# Fitting a nanobody to a peptidase M23 domain

A histidine sat at a busy point on the target, a peptidase M23 domain-containing protein from Campylobacterales. It met the starting nanobody's CDR2 through both backbone hydrogen bonding and side-chain packing. All structures and binding outcomes described here were computed, with no affinity measurements behind them.

Target sequence: MAPLEDFVVKRKFGNYIDPIYKIKIFNESVILSSNVPNAKVQNVLDGKVIYAKDTAVLEKVVIVENSYGIHTIYAHLSKIAPTIKVGEKIRKGYVIGRVEQDLTFEVTQKNYHIDPLELITVK

Starting nanobody (VHH): EVQLVESGGGVVQPGGSLRLSCAASGSISNSVSMAWYRQAPGKQRELVALISFLGFIYSADSVKGRFTISRVNAKDTVYLQMNSLRPEDTALYYCYMKRSIRGGFRHYWGQGTLVTVSS

Here is the predicted structure of the unmutated complex.
């Protein structure tokens, strides 16, 4: 399951070459660009909401604690859904919020960043 | 605007330890992530370890289990504890900060601190 219904992968996880200075830079996240404006963001795995805040760093952020030491992180949200509350368990497909266009999506396992695209299906 | 200054480099024998520090002139609590990269002679700069503002980490396979990144936001400082050093760890080590801006990210680099591991 993907966190957006209709999207392209704008930026991949891992190393990329900075086009200006030709230096490898590591990306710990993916950026998914919605083909629909103001798109709903959906929870991709059953879990518990452990974080839901407006941050200076990544705008609005929701973190879901999932099984097997996995965390899913939804960042650069334009809106957190009013039904999202820290401590609540949410199922796959539950609406987390909205993005204007781009979602920053991160996945960790046992507190290490891993490639989010290995968790979701991209069409 | 933000300046990063590394310290703690030096010469050490194989099996030794060093702790690198990176002092920031501004708050690191507002960074998306802090990291250490290294560049050995004749090689490209490569990621060593990364820590996000939420405390999640990534480490290169070559240093996993030997190097530990940490951050102390109250001191605006990032550390790299380097244990069980090997000659192939010899490199110039750079502190790195990533900040979110509208439309992307901004990258900040320190000037580097030299680590030499030799018998």
């Amino acid at each position: 399951m993907a966190p957006l219904e209709d999207f392209v992968v704008k930026r991949k996880f891992g190393n990329y070459i900075d086009p200006i200075y030709k230096i490898k830079i590591f990306n710990e996240s993916v950026i998914l660009s919605s083909n629909v404006p103001n798109a709903k963001v959906q929870n991709v795995l059953d879990g518990k909401v452990i974080y839901a805040k407006d941050t200076a760093v990544l705008e609005k952020v929701v973190i879901v604690e999932n099984s097997y030491g996995i965390h899913t992180i939804y960042a650069h949200l334009s809106k957190i859904a009013p039904t999202i509350k820290v401590g609540e368990k949410i199922r796959k497909g539950y609406v987390i919020g909205r993005v204007e266009q781009d979602l920053t999506f991160e996945v960790t396992q046992k507190n290490y960043h891993i490639d989010p695209l290995e968790l979701i299906t991209v069409k | 605007e933000v300046q990063l200054v590394e310290s703690g480099g030096g010469v050490v024998q194989p099996g030794g330890s060093l702790r690198l520090s990176c002092a920031a002139s501004g708050s690191i609590s507002n960074s998306v992530s802090m990291a250490w990269y290294r560049q050995a002679p004749g090689k490209q700069r490569e990621l060593v370890a990364l820590i996000s503002f939420l405390g999640f980490i990534y480490s290169a396979d070559s240093v996993k289990g030997r190097f530990t990144i940490s951050r102390v936001n109250a001191k605006d400082t990032v550390y790299l504890q380097m244990n069980s050093l090997r000659p192939e760890d010899t490199a110039l080590y750079y502190c790195y900060m990533k900040r979110s801006i509208r439309g992307g990210f901004r990258h900040y680099w320190g000037q580097g601190t030299l680590v030499t591991v030799s018998s």

Residues are numbered sequentially along each chain, not by an antibody scheme. The histidine was the target's His113. Nearby, the binder's CDR1 and CDR3 approached the target's Glu28, while its framework lay against the target's Ile23 and Phe26. Each candidate carried one or more replacements in the binder and was compared with its parent, the best design up to that point.

## CDR1 beside the target's Glu28

The first candidate carried Ser33Lys, replacing a CDR1 serine that hydrogen-bonded to the target's Glu28. Here the replacement raised predicted binding, and the candidate became the parent. Lysine formed a salt bridge with Glu28 and a hydrogen bond to the backbone of the target's Phe26. The binder's Lys98 lost its own bridge to Glu28, but a long, positive side chain at 33 apparently suited this acidic spot well enough to compensate.

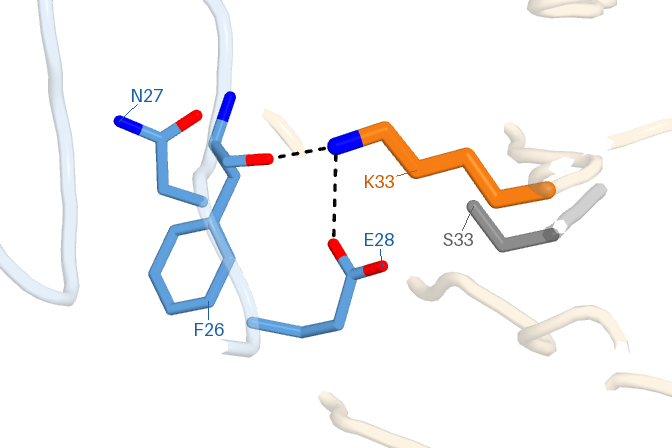
Ser33Lys beside the target's Phe26, Asn27 and Glu28, with the old side chain gray, the new one orange and target residues blue. Here and below, any dashes link polar atoms that lie close in one sampled model; the text goes by what most predictions agree on, which may be fewer bonds.

## CDR2 from the target's Val57 to His113

Ile57Thr changed a CDR2 residue that packed against the target's Tyr112 and made backbone hydrogen bonds with its Asn111 and His113. In this binder, the replacement sharply reduced predicted binding. No reliable bound arrangement emerged. Threonine has the same backbone groups, so the likelier cause was the loss of nonpolar surface against the tyrosine ring.

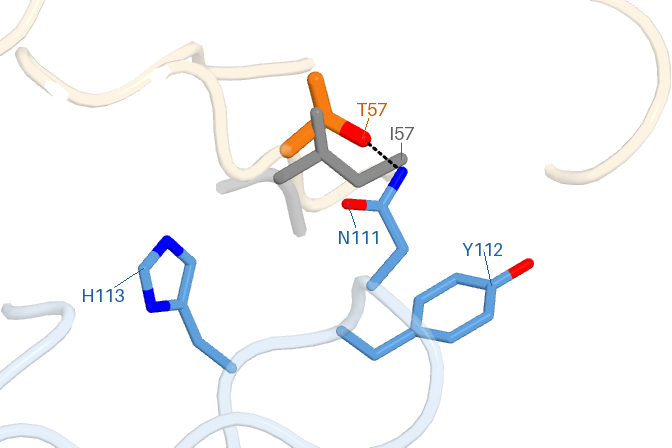
Ile57Thr beside the target's Asn111, Tyr112 and His113.

Phe53Tyr, Phe56Leu and Tyr58Phe were examined together. The binder's Phe53 had touched the target's Thr55, Val57 and Leu58; its Phe56 had lain against Ile73, Thr108, Asn111 and His113; and its Tyr58 had met Phe13 and Phe26. Predicted binding was greatly diminished. The complex could not be modelled with confidence, and this candidate alone could not show which replacement was responsible.

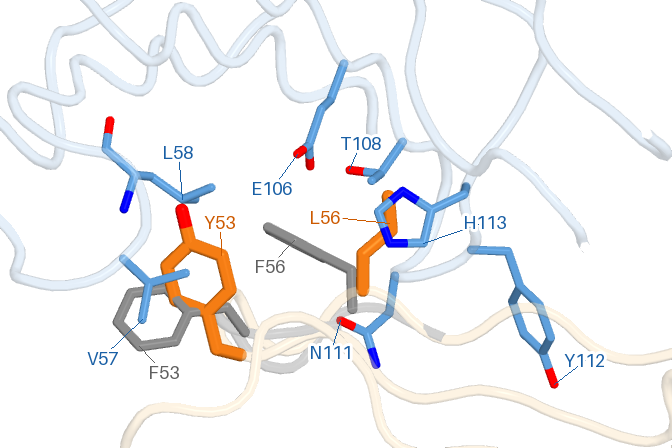
Phe53Tyr and Phe56Leu, laid onto the parent's pose, near the target's Val57, Leu58, Thr108 and His113.

Phe56Trp enlarged the ring that rested on the target's Ile73, Thr108, Asn111 and His113. This candidate was expected to bind far more loosely than the parent. Its placement on the target was uncertain, but the indole may simply have been too large for the space that held a phenyl ring.

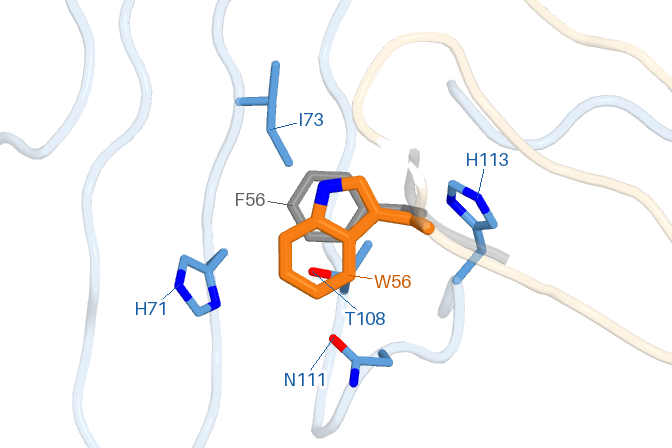
Phe56Trp among the target's His71, Ile73, Thr108, Asn111 and His113.

Leu54Ile rearranged a CDR2 side chain that touched the target's Leu58. According to the prediction, this variant bound far worse than the parent. With no dependable model of the complex, contacts offered no explanation. Isoleucine branches closer to the backbone, which might have shortened its reach or strained the loop.

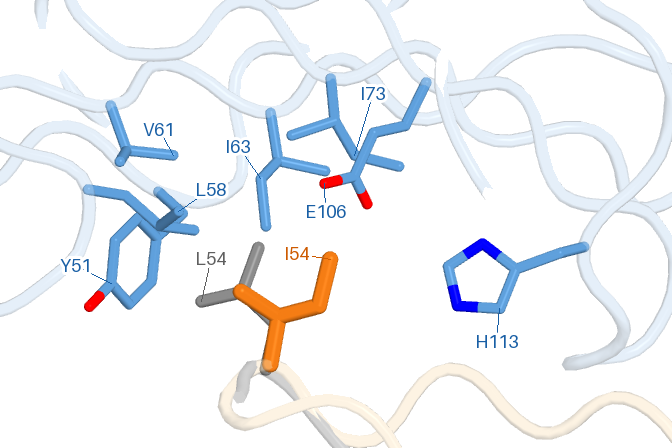
Leu54Ile, laid onto the parent's pose, near the target's Tyr51, Leu58, Val61 and Ile63.

Phe56Thr put a small polar residue in place of the ring that contacted the target's Ile73, Thr108, Asn111 and His113. Here the replacement lowered predicted binding steeply. Threonine still touched Thr108 and hydrogen-bonded to His113, but it no longer reached Ile73 or Asn111, and the binder's Ser52 lost its bond to His113. One new hydrogen bond seemed a poor exchange for broad packing.

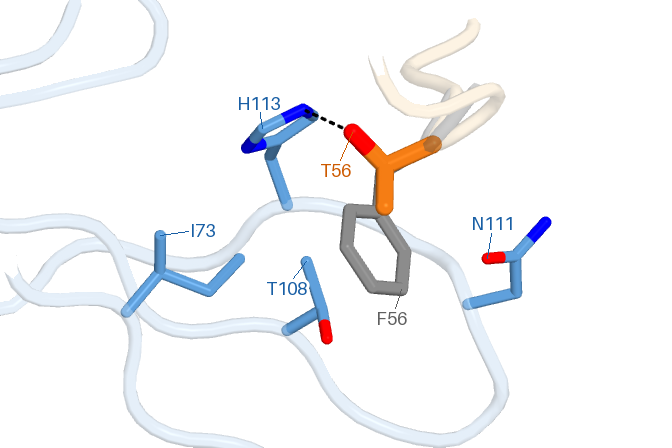
Phe56Thr beside the target's Ile73, Thr108, Asn111 and His113.

Phe53Tyr, taken alone, added a hydroxyl to the ring lying on the target's Thr55, Val57 and Leu58. In this binder, it boosted predicted binding and was carried forward. Tyrosine kept the same partners, and the binder's Ser52 gained packing against the target's His113, which did little to explain the improvement. The result did suggest that the earlier triple candidate had suffered from its changes at 56 or 58.

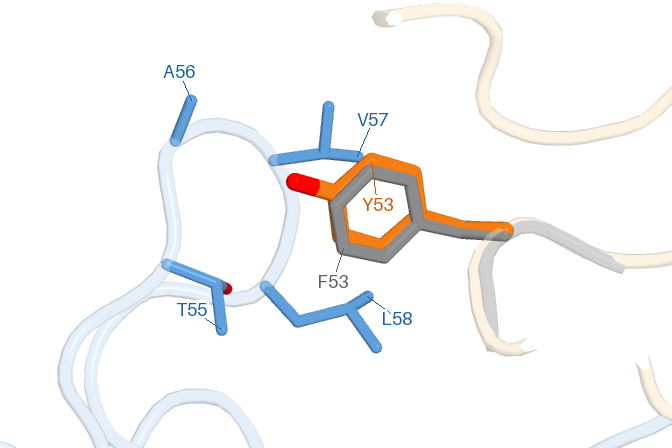
Phe53Tyr beside the target's Thr55, Ala56, Val57 and Leu58.

Ile57Phe was examined next, where the binder's isoleucine packed on the target's Tyr112 and paired with the backbone of its Asn111 and His113. Predicted binding was enhanced, and this candidate became the parent. Phenylalanine preserved all these interactions, although the binder's Lys64 lost touch with Tyr112. A broad aromatic face probably covered the tyrosine better, consistent with the poor showing of threonine here.

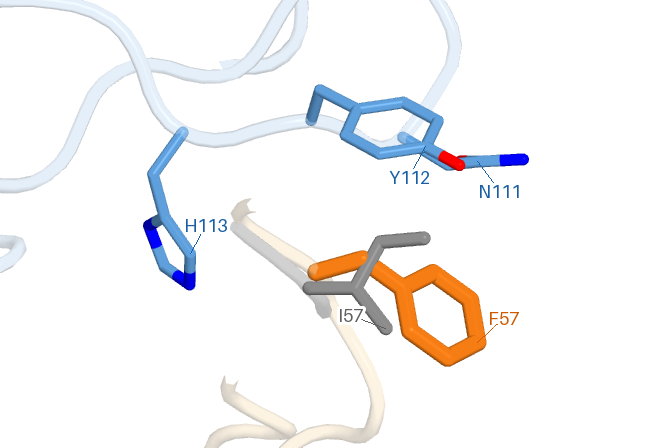
Ile57Phe beside the target's Asn111, Tyr112 and His113.

## The target's Tyr51 patch and the flanking loops

One candidate combined Val32Ala in CDR1, Leu54Phe in CDR2 and Gly103Ser in CDR3. The binder's Val32 had touched the target's Val57 and its Leu54 the target's Leu58, while Gly103 had no consistent partner. The candidate was predicted to bind more tightly, and all three replacements passed into the new parent.

The binder shifted on the target. Its Phe54 settled against the target's Tyr51, Val61 and Ile63, whereas Ala32 and Ser103 made no lasting contact. The binder's Lys33 gave up its bond to the target's Phe26 and gained a salt bridge with Glu106, its Asn30 bonded to the backbone of Glu59, and its Phe56 reached Ile63. Better coverage of the hydrophobic patch was a plausible cause, but no replacement could be credited alone.

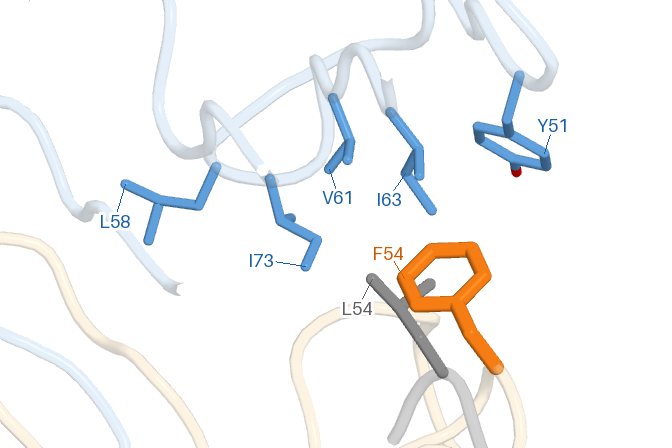
Leu54Phe among the target's Tyr51, Leu58, Val61, Ile63 and Ile73.

Asn30Ser, Lys98Ser and Phe105Leu came together. In the parent, Asn30 bonded to the backbone of the target's Glu59, Lys98 again bridged to its Glu28, and Phe105 packed on its Ile31. According to the prediction, this variant bound far worse. Ser30 only grazed the target's Ala56 and Val57, Leu105 merely brushed its Arg11, and Ser98 found no steady partner. The binder's Lys33 also lost its bridge to the target's Glu106. Any of these losses might have contributed.

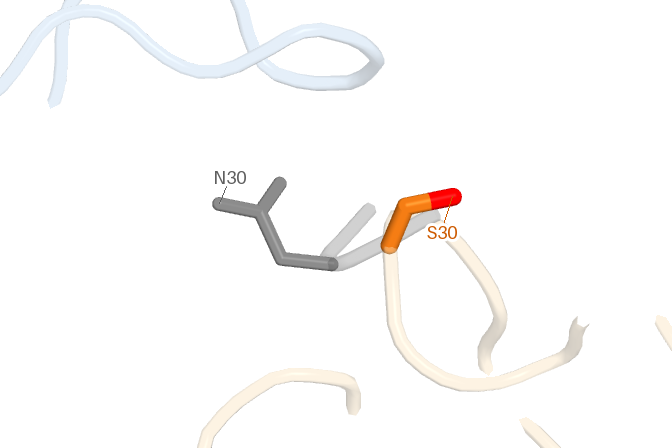
Asn30Ser, with the parent laid onto the new pose and no target residue near enough to be drawn.

Phe54Thr exchanged the ring on the target's Tyr51, Val61 and Ile63 for a short polar side chain. Here the replacement lowered predicted binding by a wide margin. Threonine retained only Ile63, and new hydrogen bonds from CDR3 to the target's Glu59 and His76 did not make up the difference. It was probably too small and polar to cover the patch.

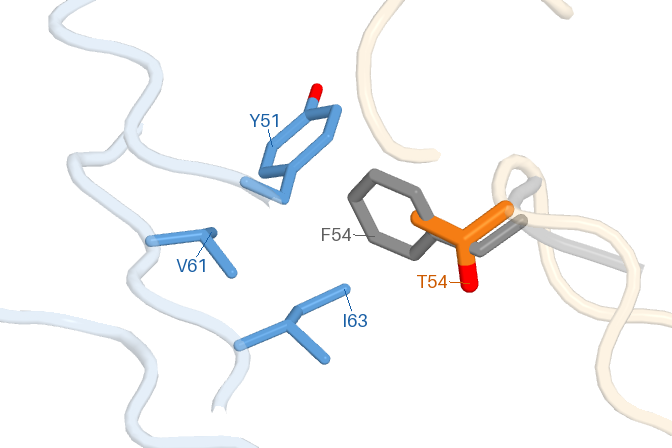
Phe54Thr beside the target's Tyr51, Val61 and Ile63.

## The hydrophobic face and its charged border

Phe56Gln replaced a ring that by now touched the target's Ile63, His71, Ile73, Thr108, Asn111 and His113. In this binder, the replacement reduced predicted binding. Glutamine stayed against Thr108, Asn111 and His113 but lost His71 and both isoleucines. Its length apparently let it occupy the polar side of the site while leaving the more hydrophobic side uncovered.

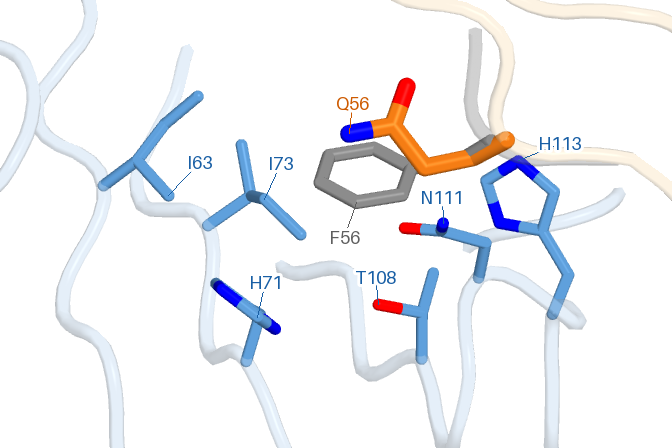
Phe56Gln among the target's Ile63, His71, Ile73, Thr108, Asn111 and His113.

Lys33Tyr was examined at the position that formed salt bridges with the target's Glu28 and Glu106. Predicted binding was diminished by it. Tyrosine packed against both glutamates and hydrogen-bonded to Glu106, yet it carried no charge to balance them. Since lysine had also outperformed serine, positive charge seemed more valuable here than hydrogen bonding alone.

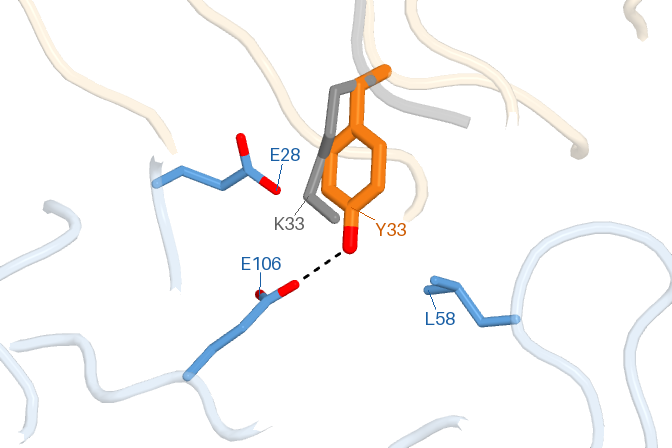
Lys33Tyr beside the target's Glu28, Leu58 and Glu106.

Another candidate joined Asn30Ser, Phe57Asn and Tyr58Trp. The binder's Asn30 had bonded to the target's Glu59; its Phe57 had packed on Asn111 and Tyr112 alongside the backbone pairing; and its Tyr58 had touched Phe26, Tyr112 and His113. The candidate was expected to bind far more loosely than the parent. Trp58 kept those partners and added a hydrogen bond to Tyr112, while Ser30 lost Glu59. Asn57 preserved the backbone pairing and added a bond to Asn111, but no longer packed on Tyr112. That loss fitted the other results at 57, although the three effects could not be separated.

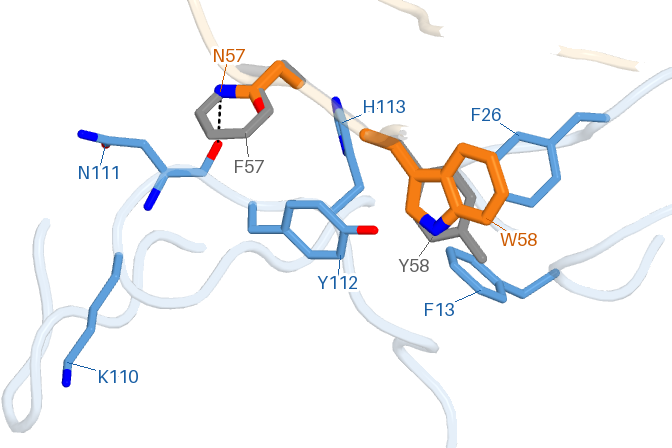
Tyr58Trp and Phe57Asn near the target's Phe13, Phe26, Asn111, Tyr112 and His113.

Phe105Gln altered a CDR3 residue that rested on the target's Ile31. According to the prediction, this variant bound about as well as the parent, which was retained. Glutamine hydrogen-bonded to the target's Arg11 instead, and the binder's Lys98 gained a bond to the backbone of the target's Phe26. At this part of the interface, polar contacts seemed able to stand in for packing.

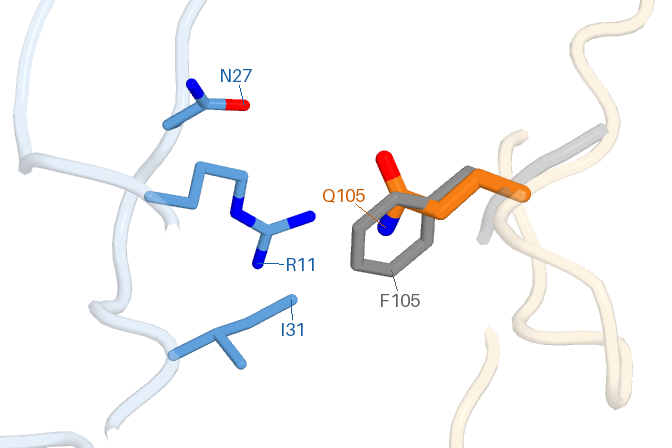
Phe105Gln beside the target's Arg11, Asn27 and Ile31.

Phe56Val placed a small nonpolar residue where the ring had spanned the target's surface from Ile63 and Ile73 to His113. Here the replacement lowered predicted binding severely. The candidate had no convincing bound orientation. Taken with tryptophan, threonine and glutamine, this suggested that the site needed the size and shape of phenylalanine as well as its hydrophobicity.

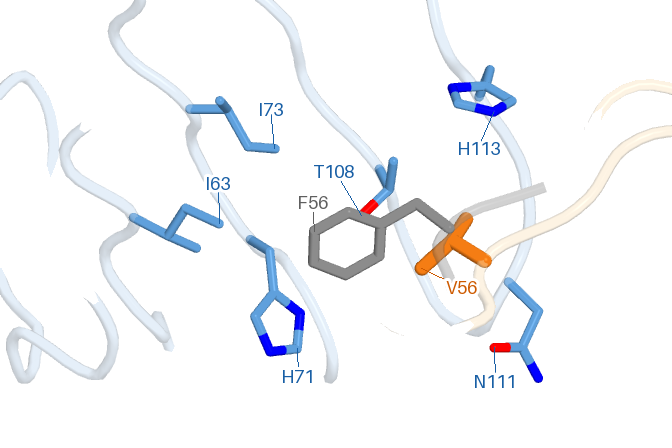
Phe56Val among the target's Ile63, His71, Ile73, Thr108, Asn111 and His113.

Phe54Arg introduced a long, charged side chain where the ring met the target's Tyr51, Val61 and Ile63. In this binder, it greatly reduced predicted binding. Arginine reached Tyr51 and Ile63 but missed Val61 and formed no salt bridge. Holding an unpaired charge against a largely nonpolar surface was probably costly.

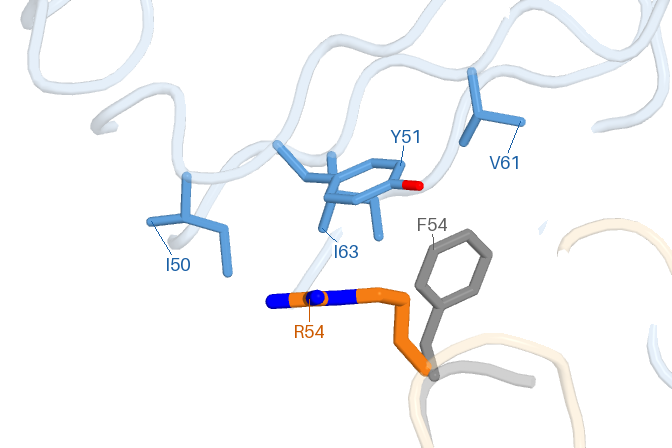
Phe54Arg beside the target's Ile50, Tyr51, Val61 and Ile63.

Lys98Ser was examined alone, at the CDR3 lysine that bridged to the target's Glu28. Predicted binding was strongly diminished. Serine made no stable contact, and the binder's Lys33, Asn30 and Phe56 lost their respective links to the target's Glu106, Glu59 and Ile63. Lys98 may have helped to hold the whole binder in position, and its removal could have been enough to explain the earlier triple candidate that included it.

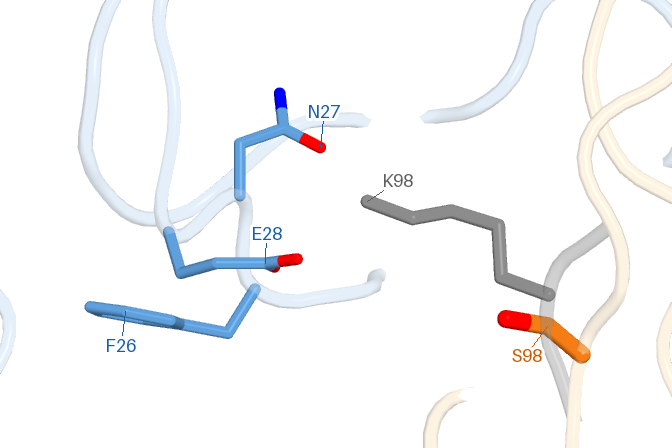
Lys98Ser beside the target's Phe26, Asn27 and Glu28.

## The interface as a whole

The best design carried Val32Ala, Ser33Lys, Phe53Tyr, Leu54Phe, Ile57Phe and Gly103Ser. It was predicted to bind far better than the starting nanobody, and its interface was modelled with confidence.

Final sequence: EVQLVESGGGVVQPGGSLRLSCAASGSISNSAKMAWYRQAPGKQRELVALISYFGFFYSADSVKGRFTISRVNAKDTVYLQMNSLRPEDTALYYCYMKRSIRSGFRHYWGQGTLVTVSS

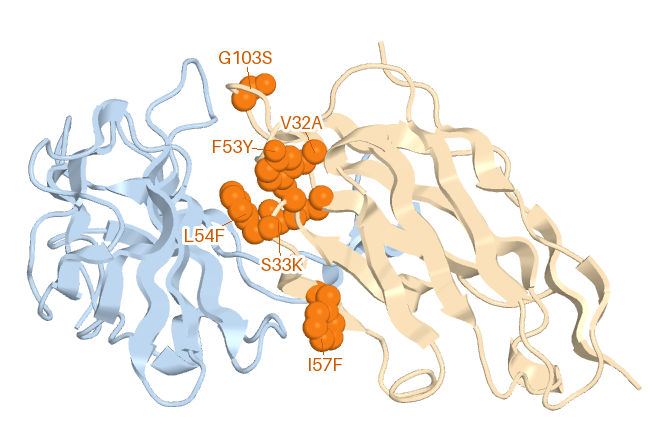
The final complex, with the target pale blue, the binder pale orange and the side chains that differ from the start shown as orange spheres.

The predictions favored an aromatic CDR2 supported by positive charges. At binder position 54, phenylalanine suited the target's Tyr51, Val61 and Ile63. At 56, phenylalanine spanned the surface from the target's Ile63 and Ile73 to His113 and outperformed every alternative tried. At 57, a large hydrophobic side chain, preferably phenylalanine, covered the target's Tyr112 while the backbone paired with Asn111 and His113. Lysines at binder positions 33 and 98 complemented the target's Glu28, with Lys33 also reaching Glu106. Tyrosine was preferred at 53, though it had no clear contact in the final model, and 105 accepted glutamine as readily as phenylalanine.

The predictions argued against short or charged side chains at 54, larger or smaller ones at 56, small polar ones at 57, and removal of either lysine. At 54, 56 and 57, candidates that traded hydrophobic packing for new hydrogen bonds were consistently expected to bind more weakly.